Mutating an antibody Fv against a plastocyanin-like domain

Target, a plastocyanin-like domain-containing protein from Alphaproteobacteria: MVAANAVDLSLETSLSAAKPLGLRDADITIPLRLGGDMNQYVWSLNGSTWPNPDVLMIKAGQRVVIDMTNHSMMSHPMHLHGHAFQVVAINGQTLNGAVRDTVLVPPMGGVRIAFDADNQGRWALHCHNLFHMMSGMMTEVRYAGVV

Starting Fv: VH: QVQLQQSDAELVKPGASVKISCKASGYTFISYGIHWAKQKPEQGLEWIGYIDPRDGKIKYNEKFKGKATLTADKSSSTAYMQLNSLTSEDSAVYFCKREFIDHWGQGTTLTVSS VL: DIQMTQSPASLSVSVGETVTITCRASENIIKWFAWYQQKQGKSPQLLVYAASYLGDGVPSRFSGSGSGTQYSLKINSLQSEDFGSYYCQHLKDDTGTFGGGTRLEIK

Backbone model:
């Protein structure tokens, strides 16, 4: 039996956006710690699990940065609803990276994403692995003033 | 670019205390914990402890309980280690390092001499 | 505390040889594990994290492997810049004990 190779982010670091976000300082930087493990079937964001997440509050008009750090031994494809984001750092290396809605965060790794808060609402942010999402790895990005 | 900038070398007398700083930049300070390590000349690395700046959670190597005190200041993105009741055995280079995808500080040399 | 037993303590080898350094943990650390290289007078530098991921800018001649309690660092086709000290560290449960180190010297 051959063990799977480690996830390699060299391709992601080589990509650049065709239409990057404009240069702008972040109005808010939100830490998002990915946690849990395979043996417990409990997967968390910032120590909380759906349906009781640590909700990520933002305001319309903000440049939002989410700093995802993987405190687990599984890769997590993280998916944001309602927005396309630019990958702006991987493992501390600043990038003018791809614009997308899903990015893989490897074990013990970090990915920073940026987007503009231009789509008022309540939007899911979750691991795109169905079992991880159903085991609690889902939160909400919520605009102030939206119920 | 991630950087951990440590305070300058210290020359102190036995029995004194010293506080070594580790200023973080280039990343979100509360997203990662900080480890501290000791290294005497031509010796190996010895783990001192860990602090999580998000909630102040601390873990110590049992050997350093009472010797080292770890703190973190979110507003300045700086971790600190205080060493008490210094003796010549505390003379070493002290490093901070970021948890996981890690960056190391440049080291702070402590010399305890009468 | 989790003990890390690193071997060998020192190794004298020629450029071009293949080297393997090992660490054993006193309990299962589930790949919460890293390798570092340290040149004399410098801070350690990350080589491998999560047992098998190469650090940023680390040459592909370095590789990490292992699971459970047993972990290895392999250096293929050793270069003159590879001599120095190597340390393993576990990172389980927000603690981080180091192995005793391996001094790699050019023969």
């Amino acid at each position: 039996m051959v063990a799977a190779n480690a996830v390699d982010l060299s391709l992601e670091t080589s990509l650049s956006a065709a239409k990057p976000l404009g240069l702008r300082d972040a109005d808010i930087t939100i830490p998002l710690r990915l946690g849990g493990d395979m043996n417990q079937y409990v997967w968390s964001l910032n120590g909380s699990t759906w349906p009781n997440p640590d909700v990520l509050m933002i305001k319309a008009g903000q440049r939002v940065v989410i700093d995802m750090t993987n405190h687990s031994m599984m890769s997590h494809p993280m998916h944001l609803h309602g927005h396309a984001f630019q990958v702006v750092a991987i493992n501390g290396q600043t990038l003018n990276g791809a614009v997308r809605d899903t990015v893989l965060v490897p074990p013990m790794g970090g990915v920073r994403i940026a987007f503009d808060a231009d789509n008022q609402g309540r939007w899911a942010l979750h691991c795109h692995n169905l079992f991880h999402m159903m085991s609690g790895m889902m939160t909400e990005v919520r605009y102030a003033g939206v119920v | 670019q991630v950087q951990l900038q440590q305070s300058d070398a210290e020359l102190v007398k036995p029995g004194a205390s010293v506080k070594i700083s580790c200023k973080a930049s280039g990343y979100t300070f509360i997203s990662y914990g900080i480890h501290w390590a000791k290294q005497k000349p031509e010796q190996g690395l010895e783990w001192i402890g860990y602090i999580d700046p998000r909630d102040g959670k601390i873990k110590y190597n049992e050997k350093f309980k009472g010797k080292a005190t770890l703190t973190a200041d979110k507003s300045s993105s700086t971790a600190y280690m205080q060493l008490n009741s210094l003796t010549s055995e505390d003379s070493a280079v002290y490093f901070c390092k970021r948890e996981f995808i890690d960056h190391w500080g440049q080291g702070t040399t402590l010399t305890v001499s009468s | 505390d989790i003990q890390m037993t690193q071997s060998p303590a020192s190794l004298s080898v020629s450029v071009g040889e293949t080297v393997t350094i090992t660490c054993r943990a006193s309990e299962n650390i589930i790949k919460w594990f890293a390798w570092y290289q340290q040149k004399q007078g410098k801070s350690p530098q990350l080589l491998v994290y999560a047992a098998s991921y190469l650090g940023d800018g680390v040459p592909s001649r370095f590789s990490g492997s292992g699971s459970g309690t047993q972990y290895s660092l392999k250096i293929n086709s050793l270069q003159s810049e590879d001599f120095g000290s190597y340390y393993c560290q576990h990172l389980k449960d927000d603690t981080g004990t180091f192995g005793g180190g391996t001094r790699l010297e050019i023969k």

The site ran from target strand residues P31, R33, D67, T69 and R112 to a patch around H71, M73, P107 and M108. The heavy chain covered the strands, the light chain reached toward target V7, and both met at H71 and M108. Numbering is sequential along each chain.

All structures were predicted, and every binding label came from computed assessments of their interfaces, not from measurement. Each candidate was compared with the reference, the best design so far, initially the starting Fv.

Heavy-chain F100Y+I101T with light-chain W32M underperformed in silico. In the reference, F100 lay against target H71 and M108, I101 against N91, M108 and G109, and W32 against H71, S72 and M73. Adding hydroxyls and removing an indole may have disrupted this largely nonpolar core, but the candidate could not be placed reliably.

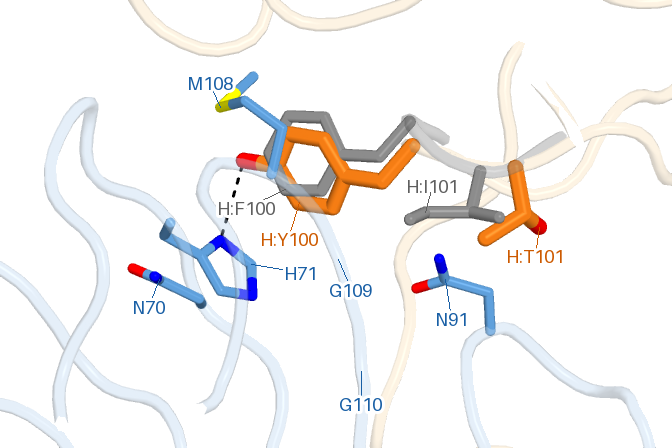
Heavy-chain F100Y+I101T near target H71, N91 and M108, with old side chains gray, new ones orange and target residues blue. Dashes in these pictures mark polar contacts in a single prediction; some don't hold up in repeat predictions, and the text doesn't count them.

Heavy-chain F100N with light-chain W32S+A50W was predicted to bind worse. Two aromatics became small polar residues, while a bulky ring replaced the methyl that had touched target M73 and M108. With the pose uncertain, lost packing and crowding were both possible.

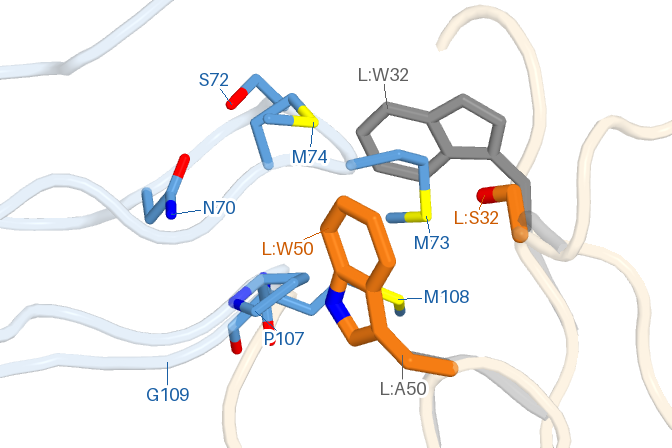
Light-chain A50W+W32S near target S72, M73 and M108, laid onto the earlier design's pose.

Heavy-chain F100Y with light-chain A50G also underperformed in silico and gave no dependable pose. Both original side chains had touched target M108, so an added hydroxyl or a missing methyl could have spoiled the fit around it.

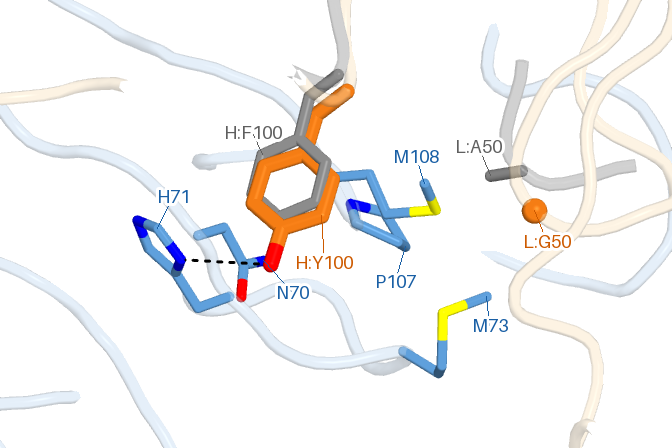
Heavy-chain F100Y and light-chain A50G near target H71, M73 and M108.

Light-chain Y53V alone was predicted to bind more weakly. The CDR-L2 tyrosine had rested against target A6, V7 and P107 and hydrogen-bonded to the V7 backbone. Valine lacks that reach and polar tip, a plausible explanation, although its placement was unresolved.

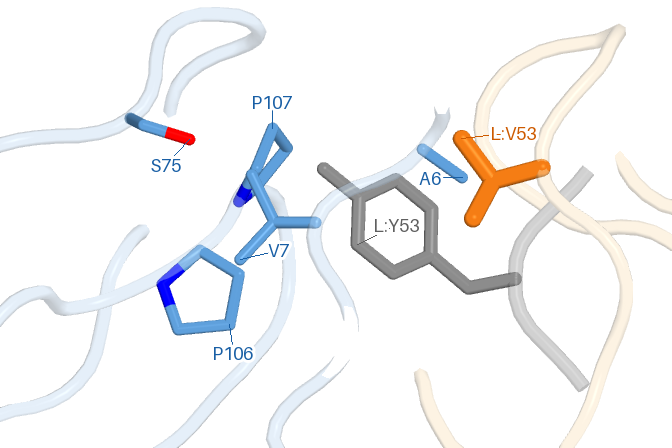
Light-chain Y53V near target A6, V7 and P107.

With heavy-chain E99Y, predicted binding was worse. The glutamate had only grazed target H71, and the candidate's pose was unreliable, so contacts did not explain the result.

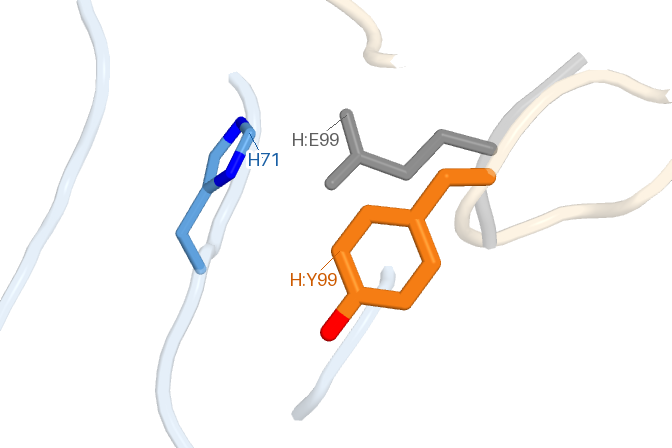
Heavy-chain E99Y near target H71.

Heavy-chain E99P+I101S underperformed in silico, with no settled placement. Proline may have distorted CDR-H3, and serine offered little nonpolar surface where isoleucine had met target N91, M108 and G109.

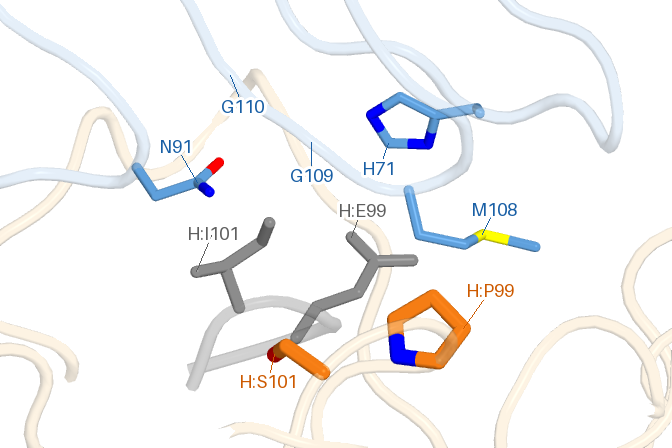
Heavy-chain E99P+I101S near target H71, N91 and M108.

For heavy-chain F100W+I101L with light-chain Y49I, the prediction was weaker binding. All three original residues had contacted target M108. The replacements stayed hydrophobic, suggesting that shape mattered too, but an uncertain pose left the responsible mutation unknown.

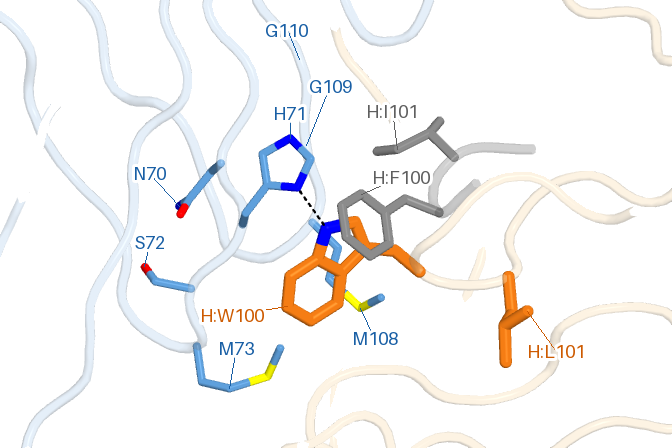
Heavy-chain F100W+I101L near target H71 and M108.

Heavy-chain Y32F+D52R+F100L was predicted to bind worse. D52 had formed a salt bridge with target R33, which an arginine would be expected to repel. The candidate also lost a hydroxyl from the ring beside target T69 and an aromatic beside H71. No trustworthy pose separated these effects.

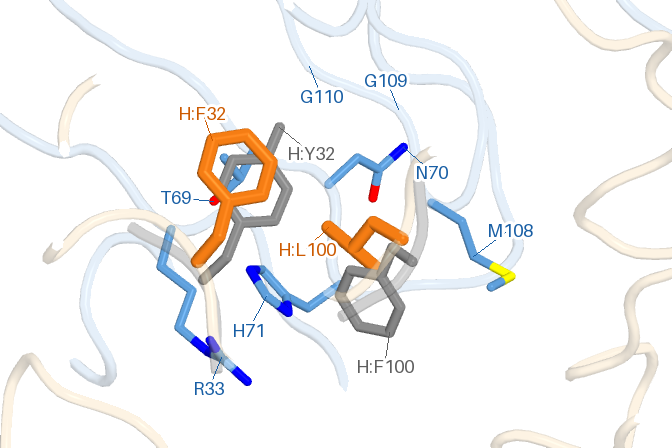
Heavy-chain F100L+Y32F near target T69, H71 and M108.

Heavy-chain T28R underperformed in silico. This CDR-H1 threonine had hydrogen-bonded to target D67 and R112. Arginine might have paired with D67, but was perhaps too long or repelled by R112; its position remained uncertain.

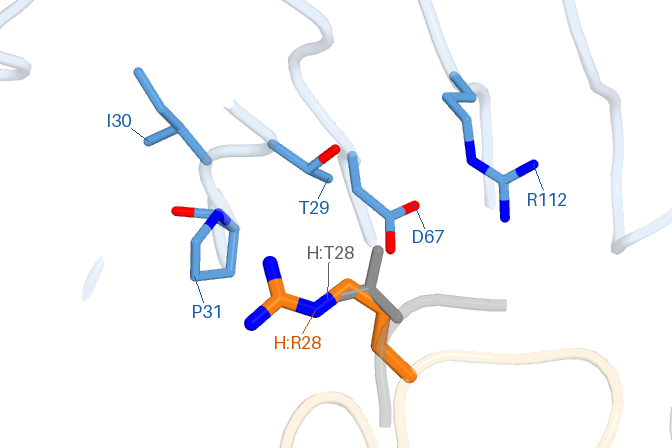
Heavy-chain T28R near target D67 and R112.

Heavy-chain F100S with light-chain A50L+Y53W was predicted to bind more weakly and could not be positioned with confidence. Serine removed the ring against target H71 and M108, and larger side chains near M73 and V7 evidently did not compensate.

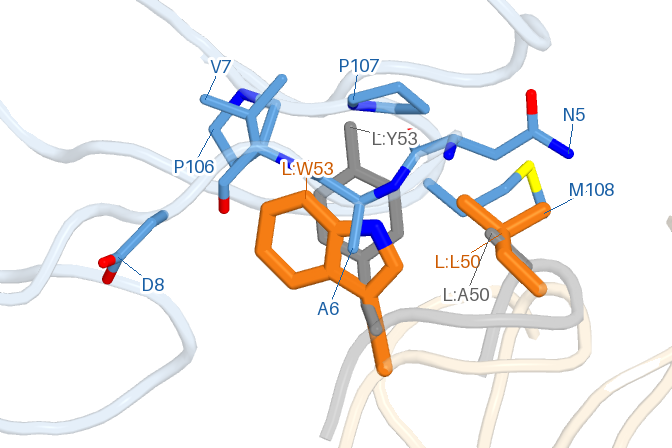
Light-chain A50L+Y53W near target V7, P107 and M108.

Light-chain I30K+D56N outperformed the reference in silico. D56 had only brushed target Q93, whereas N56, whose amide can donate a hydrogen bond, formed one with the I90 backbone. K30 kept a slight contact with target M73 and added another with N39. The new bond may have helped, but neither mutation was tested alone. Both were carried into the new reference.

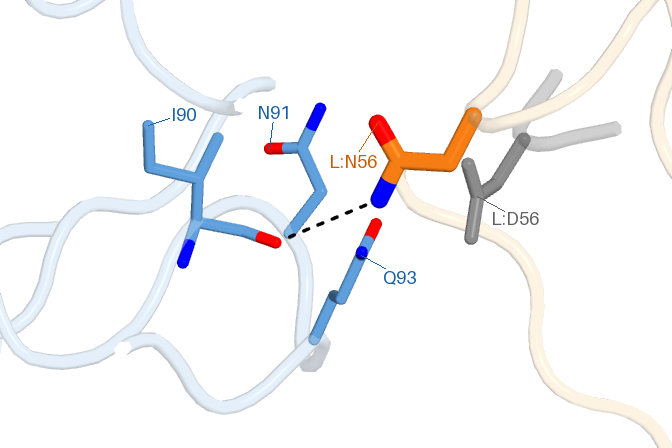
Light-chain D56N near target I90, N91 and Q93.

Heavy-chain R54Y with light-chain W32Y was predicted to bind far worse. R54 had touched target N46 and sat close to the like-charged R33, while W32 had spanned H71, S72, M73 and M108. Losing that broad indole may have outweighed any relief of repulsion, though no reliable pose supported this reading.

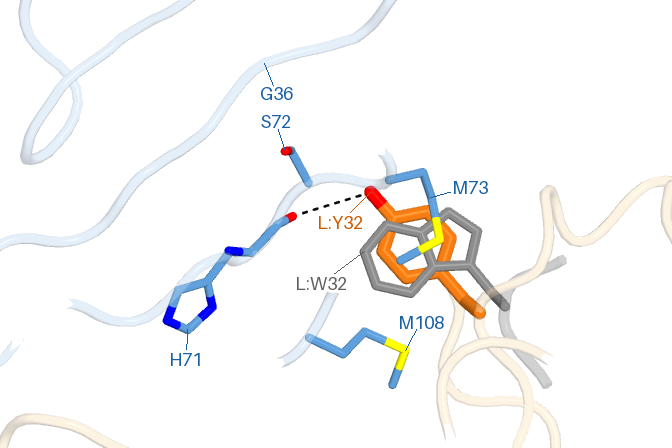
Light-chain W32Y near target H71, S72, M73 and M108.

Heavy-chain S31E with light-chain Y49F underperformed in silico. E31 kept the backbone hydrogen bond to target H71 and gained contact with P31. F49 touched target P106 but, lacking a hydroxyl, lost the tyrosine's hydrogen bond to N91. Three other heavy-chain links disappeared: T28 to target D67, and both the I30 backbone bond and the D52 salt bridge to target R33. The larger glutamate may have displaced this network.

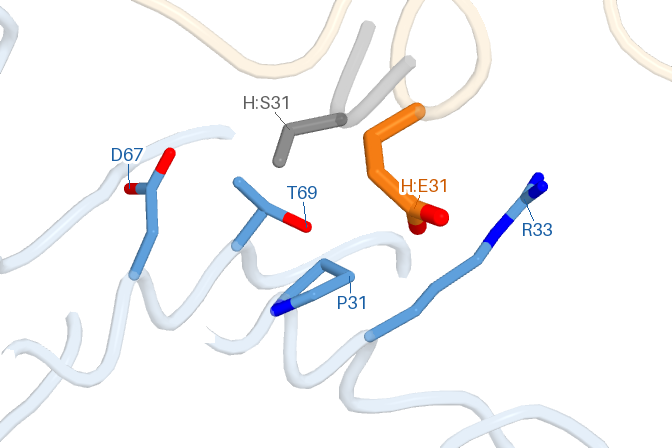
Heavy-chain S31E near target P31, R33, D67 and T69.

Heavy-chain I101L with light-chain K31G+N56D was predicted to bind more tightly. Position 101 shifted its contact from target M108 to N91, and G31, like the lysine, hardly reached M73. Restoring D56 traded the bond to target I90 for a slight contact with Q93, so that bond was dispensable here. The contacts did not clearly explain the gain, and I101L had also appeared in an underperforming combination. This candidate became the reference, retaining light-chain K30.

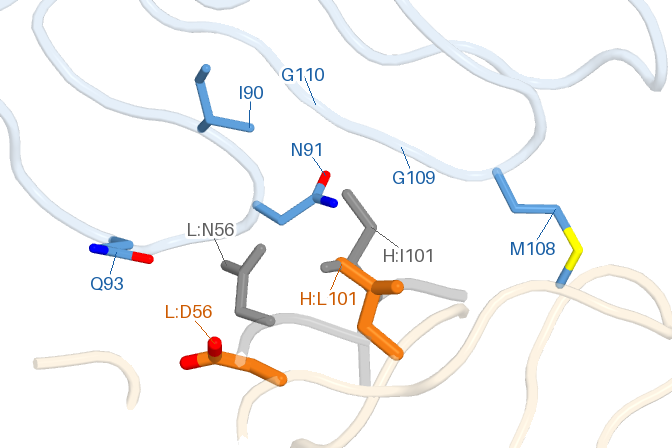
Heavy-chain I101L and light-chain N56D near target N91, Q93 and M108.

Heavy-chain R54W alone was predicted to bind better and was carried forward. The CDR-H2 arginine had touched target R33 and N46 and hydrogen-bonded to the N46 backbone. Tryptophan gave up that bond but kept both contacts, added target P31 and removed the positive charge beside R33. A broad, neutral ring probably suited the proline and arginine surfaces. Tyrosine had been tried here only alongside light-chain W32Y, so the two rings could not be compared.

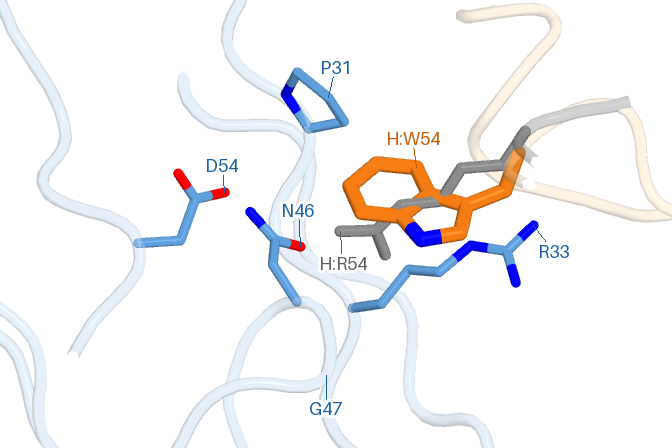
Heavy-chain R54W near target P31, R33 and N46.

Heavy-chain L101V with light-chain Y53H underperformed in silico. Valine lost leucine's contact with target N91 and only skimmed M108. Histidine touched target V7 and hydrogen-bonded to its backbone, but lost the tyrosine's contacts with P106 and P107. Both smaller residues appeared to cover too little surface.

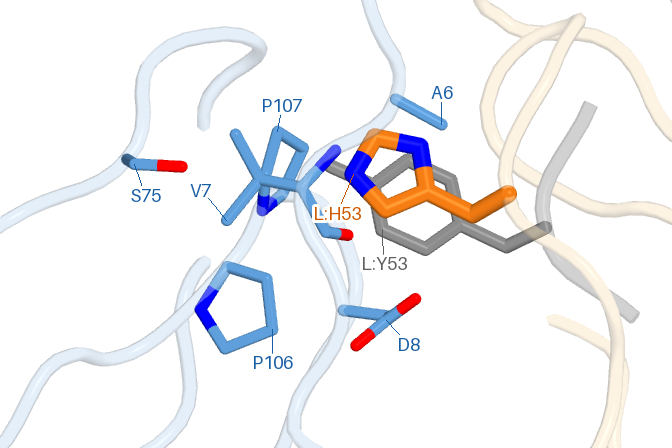
Light-chain Y53H near target V7, P106 and P107.

Heavy-chain S31T+W54D with light-chain W32D was predicted to bind far more weakly, with no credible pose. S31 had made backbone hydrogen bonds to target R33 and H71, and threonine added a branch there. Probably more costly, small charged residues replaced the indoles covering target P31 and M73. Any attraction to R33 was apparently insufficient.

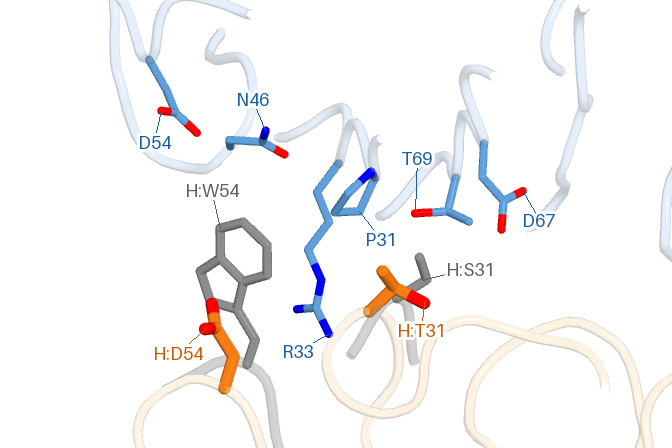
Heavy-chain S31T+W54D near target P31, R33 and N46, laid onto the earlier design's pose.

The best design carried heavy-chain R54W+I101L and light-chain I30K+K31G. It was predicted to bind far better than the starting Fv, with a confidently modelled interface.

Final Fv: VH: QVQLQQSDAELVKPGASVKISCKASGYTFISYGIHWAKQKPEQGLEWIGYIDPWDGKIKYNEKFKGKATLTADKSSSTAYMQLNSLTSEDSAVYFCKREFLDHWGQGTTLTVSS VL: DIQMTQSPASLSVSVGETVTITCRASENIKGWFAWYQQKQGKSPQLLVYAASYLGDGVPSRFSGSGSGTQYSLKINSLQSEDFGSYYCQHLKDDTGTFGGGTRLEIK

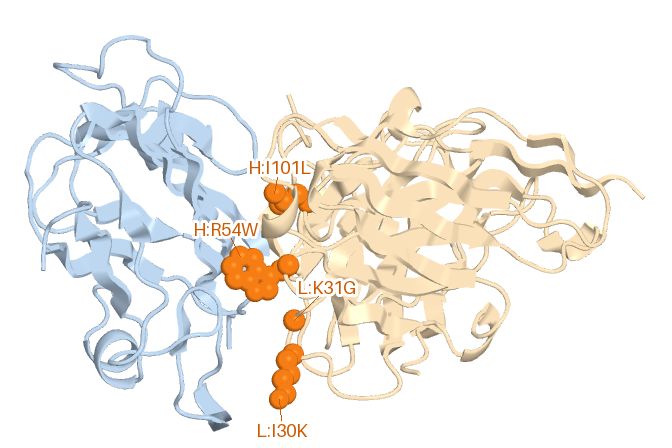
The final complex, with the target pale blue, the binder pale orange and side chains differing from the start as orange spheres.

The predictions favored a closely fitted hydrophobic core around target H71, M73 and M108, supplied by heavy-chain F100 and light-chain W32 and A50. Every candidate altering these underperformed, although always with several mutations at once. Beside them, the favored design placed heavy-chain L101 against target N91, light-chain Y49 with its hydroxyl bonded to N91, and light-chain Y53 across target V7, P106 and P107.

On the strands, the predictions favored small polar residues at heavy-chain 28 and 31, Y32 against target T69, and acidic D52 paired with target R33. The clearest single gain was a large neutral ring, heavy-chain W54, over target P31, R33 and N46. They argued against positive charge near target R33 or R112, shortening light-chain Y53, tyrosine at heavy-chain 99, and exchanging the core aromatics for small polar residues.